# Side-chain substitutions in a nanobody directed at a capsid cement protein

The target was the capsid cement protein of *Marinagarivorans algicola*, or possibly one domain of it.

Target sequence: MKNFKSEGNNLDLTAPAGGVKSGALYILNGLAVVAKANAAAGKAFVGMRVGIFQLPKANAVAADQGAVAYWDASKNQAVAKAEGNQKIGVFPYGAQGGNNSADVLLTGQLVE

Starting nanobody, numbered sequentially along the chain: EVQLVESGGGLVQAGGSLRLSCVASGITVGINLIAWYRQPPGNERDWVATIFLEILLYADSVKGRFTVSRDNAKNTLYLQMNSLEPEDTATYYCWDLANDIWGQGTLVTVSS

Backbone model:
Amino acid sequence: MKNFKSEGNNLDLTAPAGGVKSGALYILNGLAVVAKANAAAGKAFVGMRVGIFQLPKANAVAADQGAVAYWDASKNQAVAKAEGNQKIGVFPYGAQGGNNSADVLLTGQLVE
Amino acid sequence: EVQLVESGGGLVQAGGSLRLSCVASGITVGINLIAWYRQPPGNERDWVATIFLEILLYADSVKGRFTVSRDNAKNTLYLQMNSLEPEDTATYYCWDLANDIWGQGTLVTVSS
């Protein structure tokens, strides 16, 4: 196969305004990625679009195992409700209320 | 349009086995996150298993007894259910995360 380049799970991207921090999630044109390393605005970085990541979560939010995970871009945290938030994947191990983080399985699909 | 059609349900004795199928159209099972859920009579839907790329996740209640697999050529997911117990009695659904689409379900009844 001559046109295969890579699996596409890790992307070479340009850091948005404000730059990126390693381990943080960014929505870039409807694609959720976790930055592999720090990068200043306008510099290249690797965005990981699929995998299980420990991400910030709204403290009070609880979710069952397998429930849909959404991203609240205004607060930079995972939530369990769709309204006003972008679908990013699922909570593969659920999420407990009272915790400030949860594991999220990112699926790499475009969302609005 | 996206459609998911489950089949293979039926009546089985405790300790027996069944294999459920989920035939997809309008999506590609090898790429999308797809999950099995079940709804016991008079209860809410419970998550059973998820397949996404090479990631396989199972609810604790079915680990070691149920196996998810796929046939990309047939665009079909399978749920192999072994060592069935009466508590496994439910309508089984497949679900596509990206489109939030459910199948019609297939009834599994496990008698003692």

Nothing was measured in the laboratory, and all structures and outcomes are computed predictions.

## CDR2 and the centre of CDR3

The first trial introduced L57F into the binder's CDR2, where leucine rested against target P92. In terms of binding, the mutation presumably made the nanobody far inferior to the reference, the best design so far and here still the starting one. No reliable pose emerged. The ring may have been hard to accommodate in this background, but there were no contacts to confirm that.

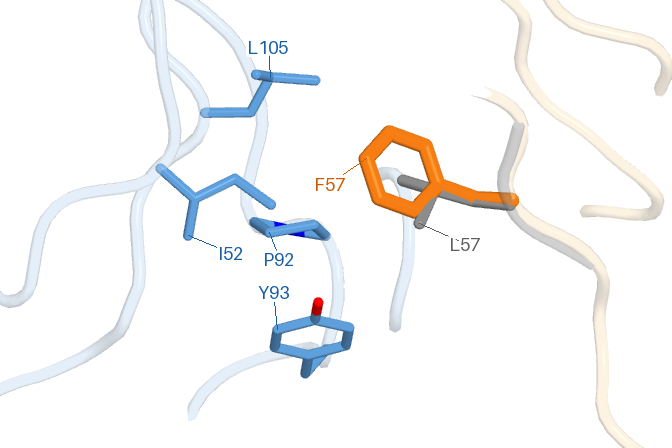
L57F overlaid on the reference pose near target I52, P92, Y93 and L105, with the old side chain gray, the new one orange and target residues blue. Dashes in these pictures mark polar contacts in a single prediction; only those that persist from model to model count as bonds in the text.

The second trial made I55R in the same loop, replacing an isoleucine that packed against target L105. The predicted effect on affinity was strongly detrimental. The complex could not be placed with confidence, plausibly because a charged side chain was a poor partner for a nonpolar leucine.

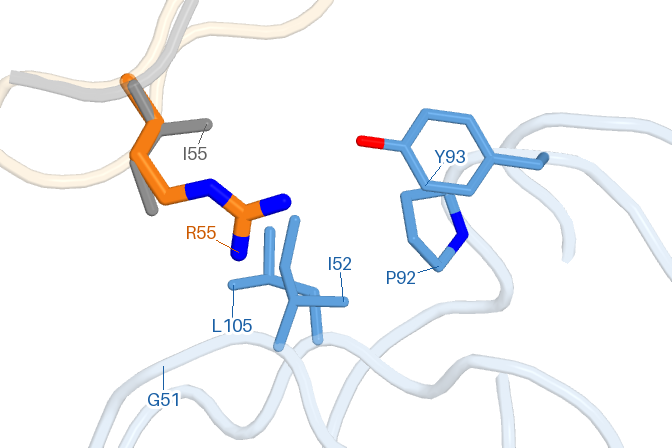
I55R overlaid on the reference pose near target I52, P92 and L105.

The third trial combined I55Y+L97Y. Binder I55 touched target L105, while L97 in CDR3 lay against target V68, K87, G89, V90 and T107 and formed a backbone hydrogen bond with K87. Together the mutations boosted predicted binding, and this design became the reference.

Binder Y55 now reached target I52 as well as L105. Binder Y97 kept most of the leucine's contacts, though not V68, and added hydrogen bonds to target T107 and the backbone of G89. Elsewhere, binder L33 lost touch with target T107, and binder A98 lost a backbone hydrogen bond to target K87. Broader packing and new polar contacts probably outweighed these losses, although neither tyrosine could be credited alone.

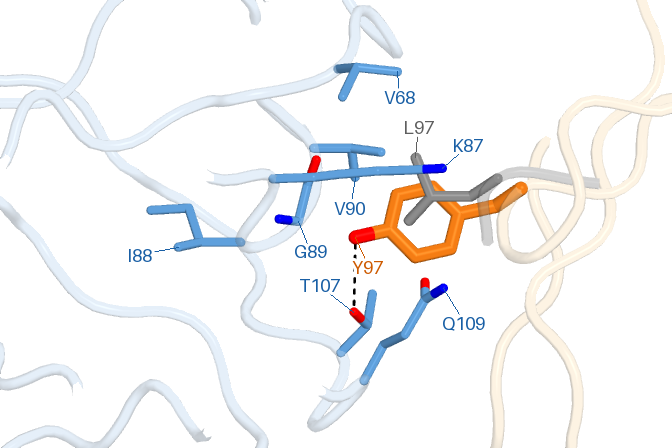
L97Y with target V68, K87, G89, V90 and T107.

The fourth trial, Y55S, replaced the binder ring lying on target I52 and L105. This presumably left a much poorer binder than the reference. No dependable pose was found. Since serine retained a hydroxyl, the result suggested that the tyrosine's value lay in its bulk and nonpolar surface.

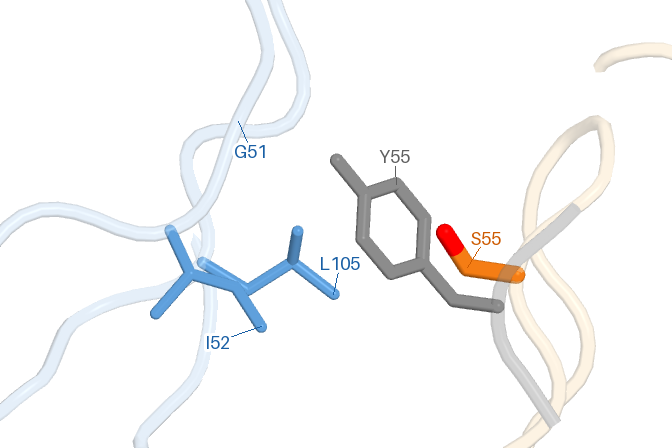
Y55S with target G51, I52 and L105.

The fifth trial paired F52L+Y55N in CDR2. Binder F52 covered target V50, L105 and T107, and binder Y55 covered target I52 and L105. The expected effect on affinity was severely adverse, and the complex lacked a convincing arrangement. Removing both rings probably left target L105 poorly covered, though their separate contributions were unknown.

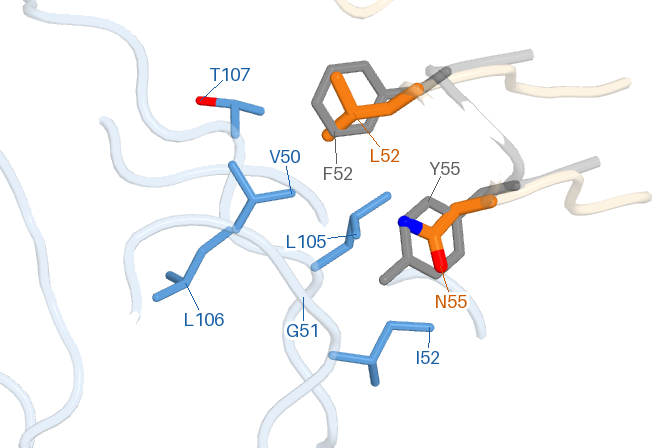
F52L+Y55N with target V50, I52, L105 and T107.

## The flanking positions and the region around target P92

The sixth trial introduced L33A+A98S. Binder L33 in CDR1 packed against target V90, and the backbone of binder A98 in CDR3 was now hydrogen-bonded to target Q109. The pair reduced predicted binding and was discarded.

Binder A33 only grazed target T107, while S98 still bonded to target Q109. Binder Y97 gained a hydrogen bond to the backbone of target G66, but lost its bond to G89 and its packing on K87 and G89. The shorter residue at 33 may have stopped bracing the tyrosine, although the serine could also have shifted CDR3.

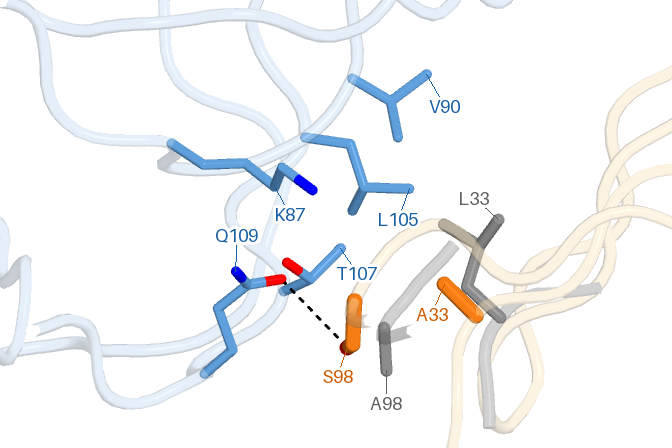
L33A+A98S with target K87, V90, T107 and Q109.

The seventh trial made L53P at a binder CDR2 residue that only brushed target V50. As a binder, the variant was presumably about on par with the reference, which was retained. Proline made no persistent target contact, suggesting that the leucine had contributed little and that the loop tolerated a constrained backbone here.

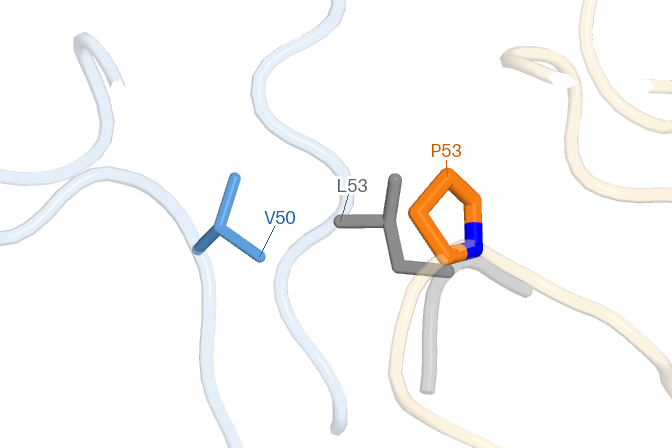
L53P with target V50.

The eighth trial returned to L57F, now in the design carrying both tyrosines, where binder L57 still touched target P92. The predicted effect on affinity was beneficial, and the variant became the reference.

The phenylalanine spread across target I52, P92, Y93 and L105, a largely nonpolar surface well suited to an aromatic ring. The same mutation had fared badly in the first trial, so its value appeared to depend on Y55, Y97 or both. They may have held the nanobody in a position where the ring could fit.

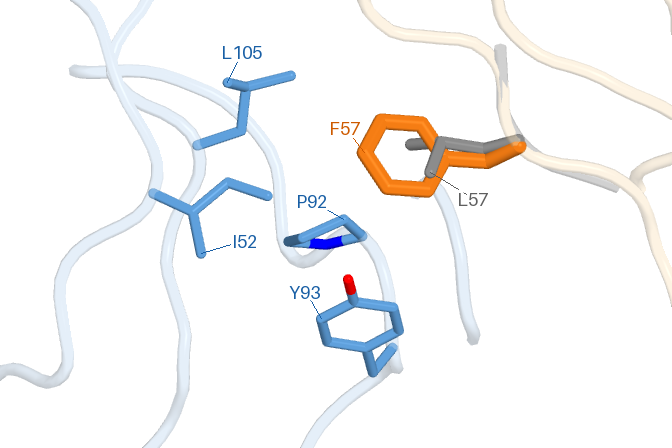
L57F with target I52, P92, Y93 and L105.

## The tyrosines of CDR2 and CDR3

The ninth trial combined Y55T+Y97F. Binder Y55 lay on target I52 and L105. Binder Y97 packed against target V68, K87, G89, V90 and T107, with hydrogen bonds to K87, G89 and T107. The mutations sharply reduced predicted binding.

Binder T55 made no lasting contact. F97 preserved the packing and the backbone bond to target K87, and also touched target Q109, but without a hydroxyl it lost the bonds to G89 and T107. Binder L33 regained target T107, while binder A98 lost its bond to target Q109. Either the uncovered patch or the missing hydrogen bonds could have been responsible.

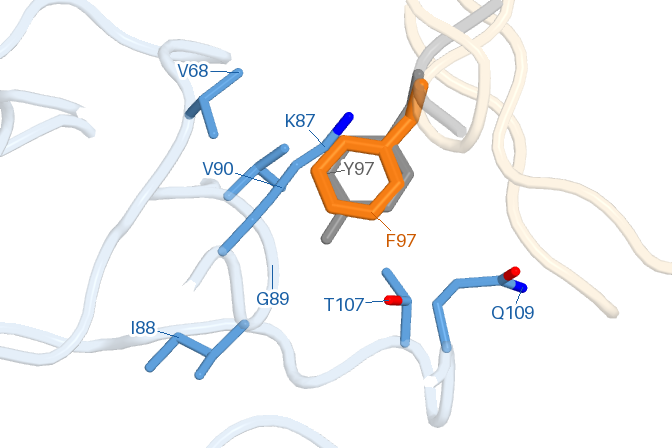
Y97F with target V68, K87, G89, V90, T107 and Q109.

The tenth trial, Y55T+Y97S, altered the same binder tyrosines, one over target I52 and L105 and the other beside target G89 and T107. The resulting nanobody presumably bound far less well than the reference. Its placement was uncertain. Both replacements kept a hydroxyl, but were probably too short to span the surfaces the rings had covered.

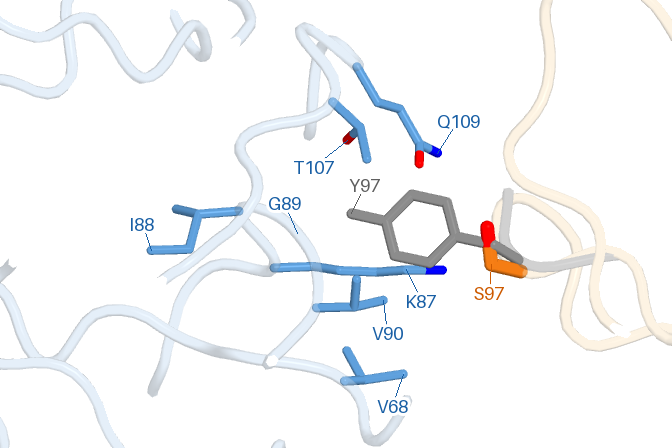
Y97S overlaid on the reference pose near target K87, G89, V90 and T107.

The eleventh trial exchanged those tyrosines, with the same contacts, through Y55D+Y97H. The computed effect on affinity was highly unfavorable, and no trustworthy pose resulted. Aspartate would have brought a charge to the target's nonpolar I52 and L105, while histidine offered a smaller, more polar ring. Either might have contributed.

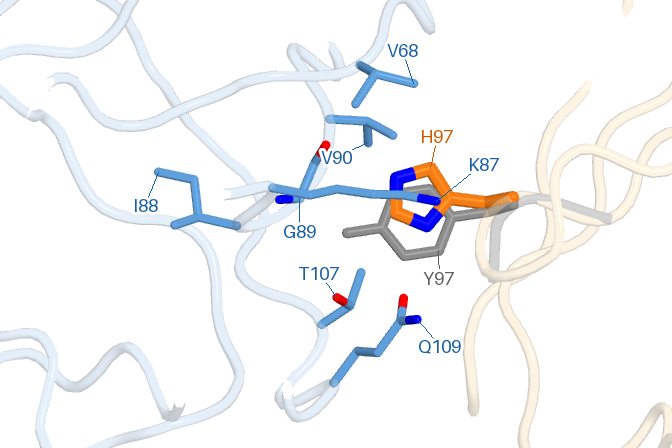
Y97H overlaid on the reference pose near target K87, G89, V90 and T107.

The twelfth trial introduced L53W+Y55N, changing the binder leucine that skimmed target V50 and the tyrosine on target I52 and L105. Predicted binding fell steeply, with no well-defined complex. This was consistent with the other small, polar replacements at 55, although the bulky tryptophan may have added its own penalty.

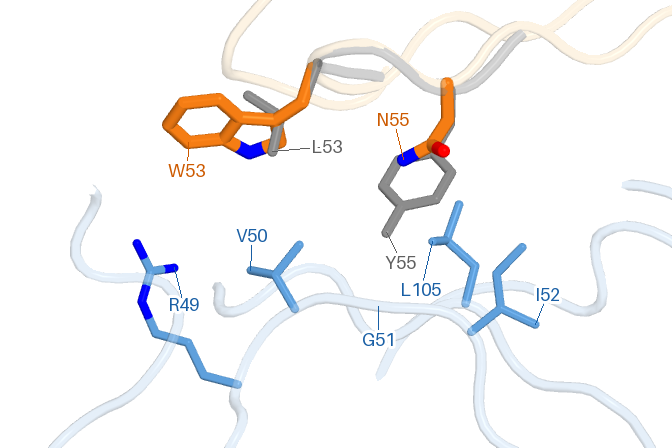
L53W+Y55N with target V50, I52 and L105.

## CDR1 and the aromatic contacts

The thirteenth trial made T28S+I31D in the binder's CDR1, where neither residue had a stable target contact. The pair presumably made the binder superior to the reference, and it was carried forward. Neither new residue engaged the target steadily either, so the contacts did not explain the gain. An indirect effect on loop shape or charge was possible.

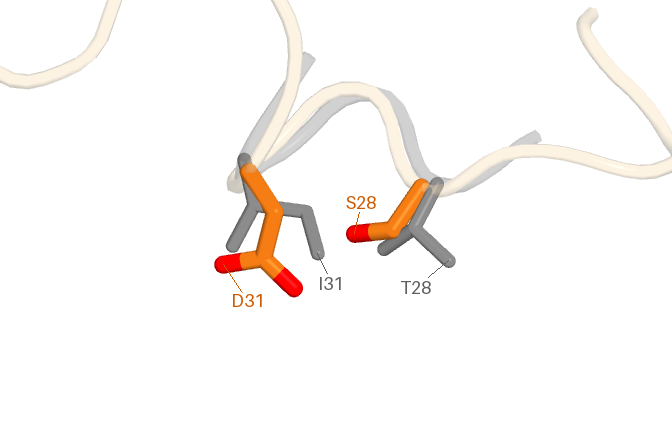
T28S+I31D, with no target residue close enough to be drawn.

The fourteenth trial paired L53W+F57Y. Binder L53 lightly touched target V50, and in this reference binder F57 packed against target I52, P92 and Y93. The anticipated effect on affinity was markedly detrimental.

Binder W53 packed against target N9 and V50, and Y57 kept the phenylalanine's partners, so no lost contact accounted for the decline. The added hydroxyl may have been unwelcome on a nonpolar surface, or the tryptophan may have strained the loop.

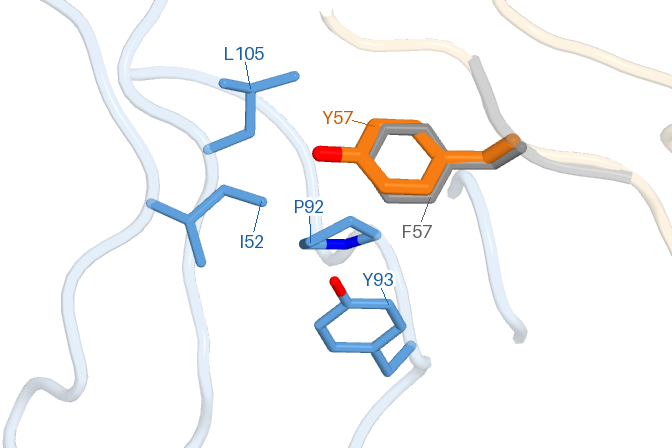
F57Y with target I52, P92, Y93 and L105.

The fifteenth trial changed only binder Y97, through Y97R. The tyrosine lay against target V68, K87, G89, V90, T107 and Q109, and retained its hydrogen bonds to K87, G89 and T107. The mutation greatly reduced predicted binding and left the pose unresolved. A flexible, positive side chain probably fitted poorly among the target's valines and near its K87.

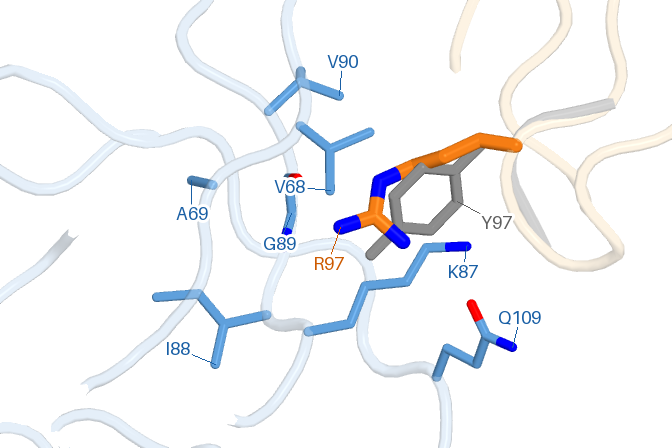
Y97R overlaid on the reference pose near target V68, K87, G89 and V90.

The sixteenth trial combined F52N+F57L. Binder F52 rested on target V50, L105 and T107, and binder F57 on target I52, P92 and Y93. The variant was presumably far inferior to the reference in binding, and it yielded no credible pose. Because leucine at 57 had supported a complex earlier, the polar asparagine at 52 was the likelier cause, though it was not tested alone.

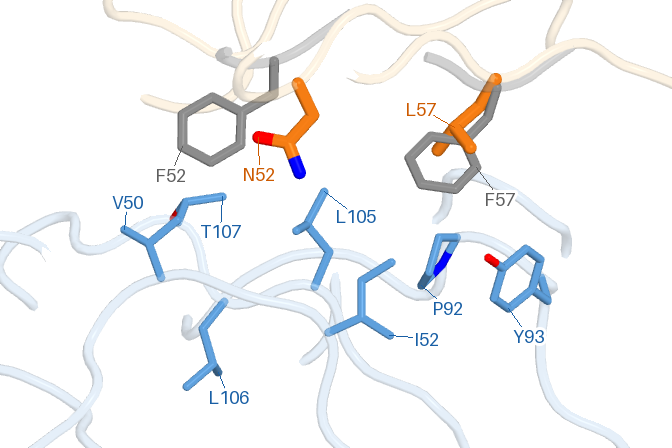
F52N+F57L overlaid on the reference pose near target V50, I52, P92, Y93 and L105.

The seventeenth trial introduced F52L+Y97I, replacing the binder phenylalanine over target V50, L105 and T107 and the tyrosine bonded to target G89 and T107. The modelled effect on affinity was very damaging, and no binding mode was established. Both replacements were hydrophobic, which suggested that ring shape, the tyrosine hydroxyl or both mattered beyond nonpolar character.

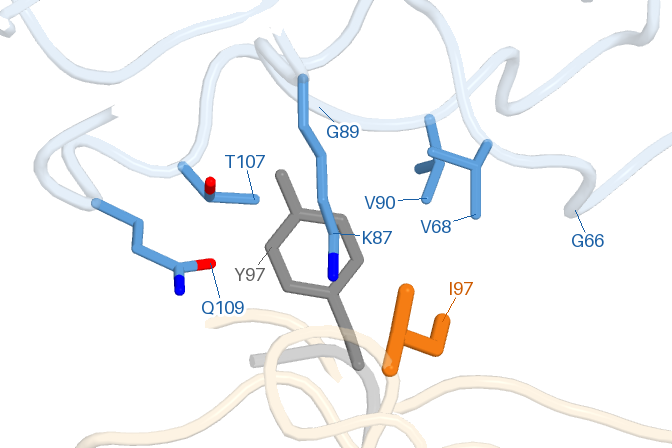
Y97I overlaid on the reference pose near target V68, K87, G89, V90 and T107.

## The interface as a whole

The best design came from the thirteenth trial and carried T28S+I31D+I55Y+L57F+L97Y. It was predicted to bind far better than the starting nanobody, and its interface was modelled with confidence.

Final sequence: EVQLVESGGGLVQAGGSLRLSCVASGISVGDNLIAWYRQPPGNERDWVATIFLEYLFYADSVKGRFTVSRDNAKNTLYLQMNSLEPEDTATYYCWDYANDIWGQGTLVTVSS

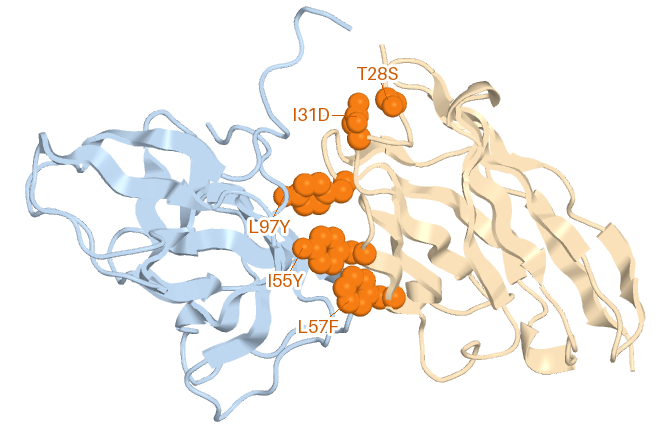
The whole final complex, with the target pale blue, the binder pale orange and side chains that differ from the start shown as orange spheres.

The predictions favored aromatic coverage of the target's nonpolar strand residues and neighboring loops. Binder F52 lay over target V50, L105 and T107, Y55 over I52 and L105, and F57 over I52, P92 and Y93, with F57 helping only once the tyrosines were present. At binder position 97 they favored tyrosine, whose ring packed along target K87, G89 and V90 while its hydroxyl could bond to G89 and T107.

Around these residues, binder L33 met target V90, W47 met Q65 and G66, W95 met V68, and the A98 backbone bonded to Q109. Binder position 53 tolerated proline, and S28 with D31 was favored for reasons the contacts did not reveal.

The predictions argued against small, polar or charged residues at binder position 55 and against arginine at 97. On the weaker evidence of paired mutations, they also discouraged removing the ring at 52, shortening L33, replacing Y97 with other residues, and placing tryptophan at 53 or tyrosine at 57.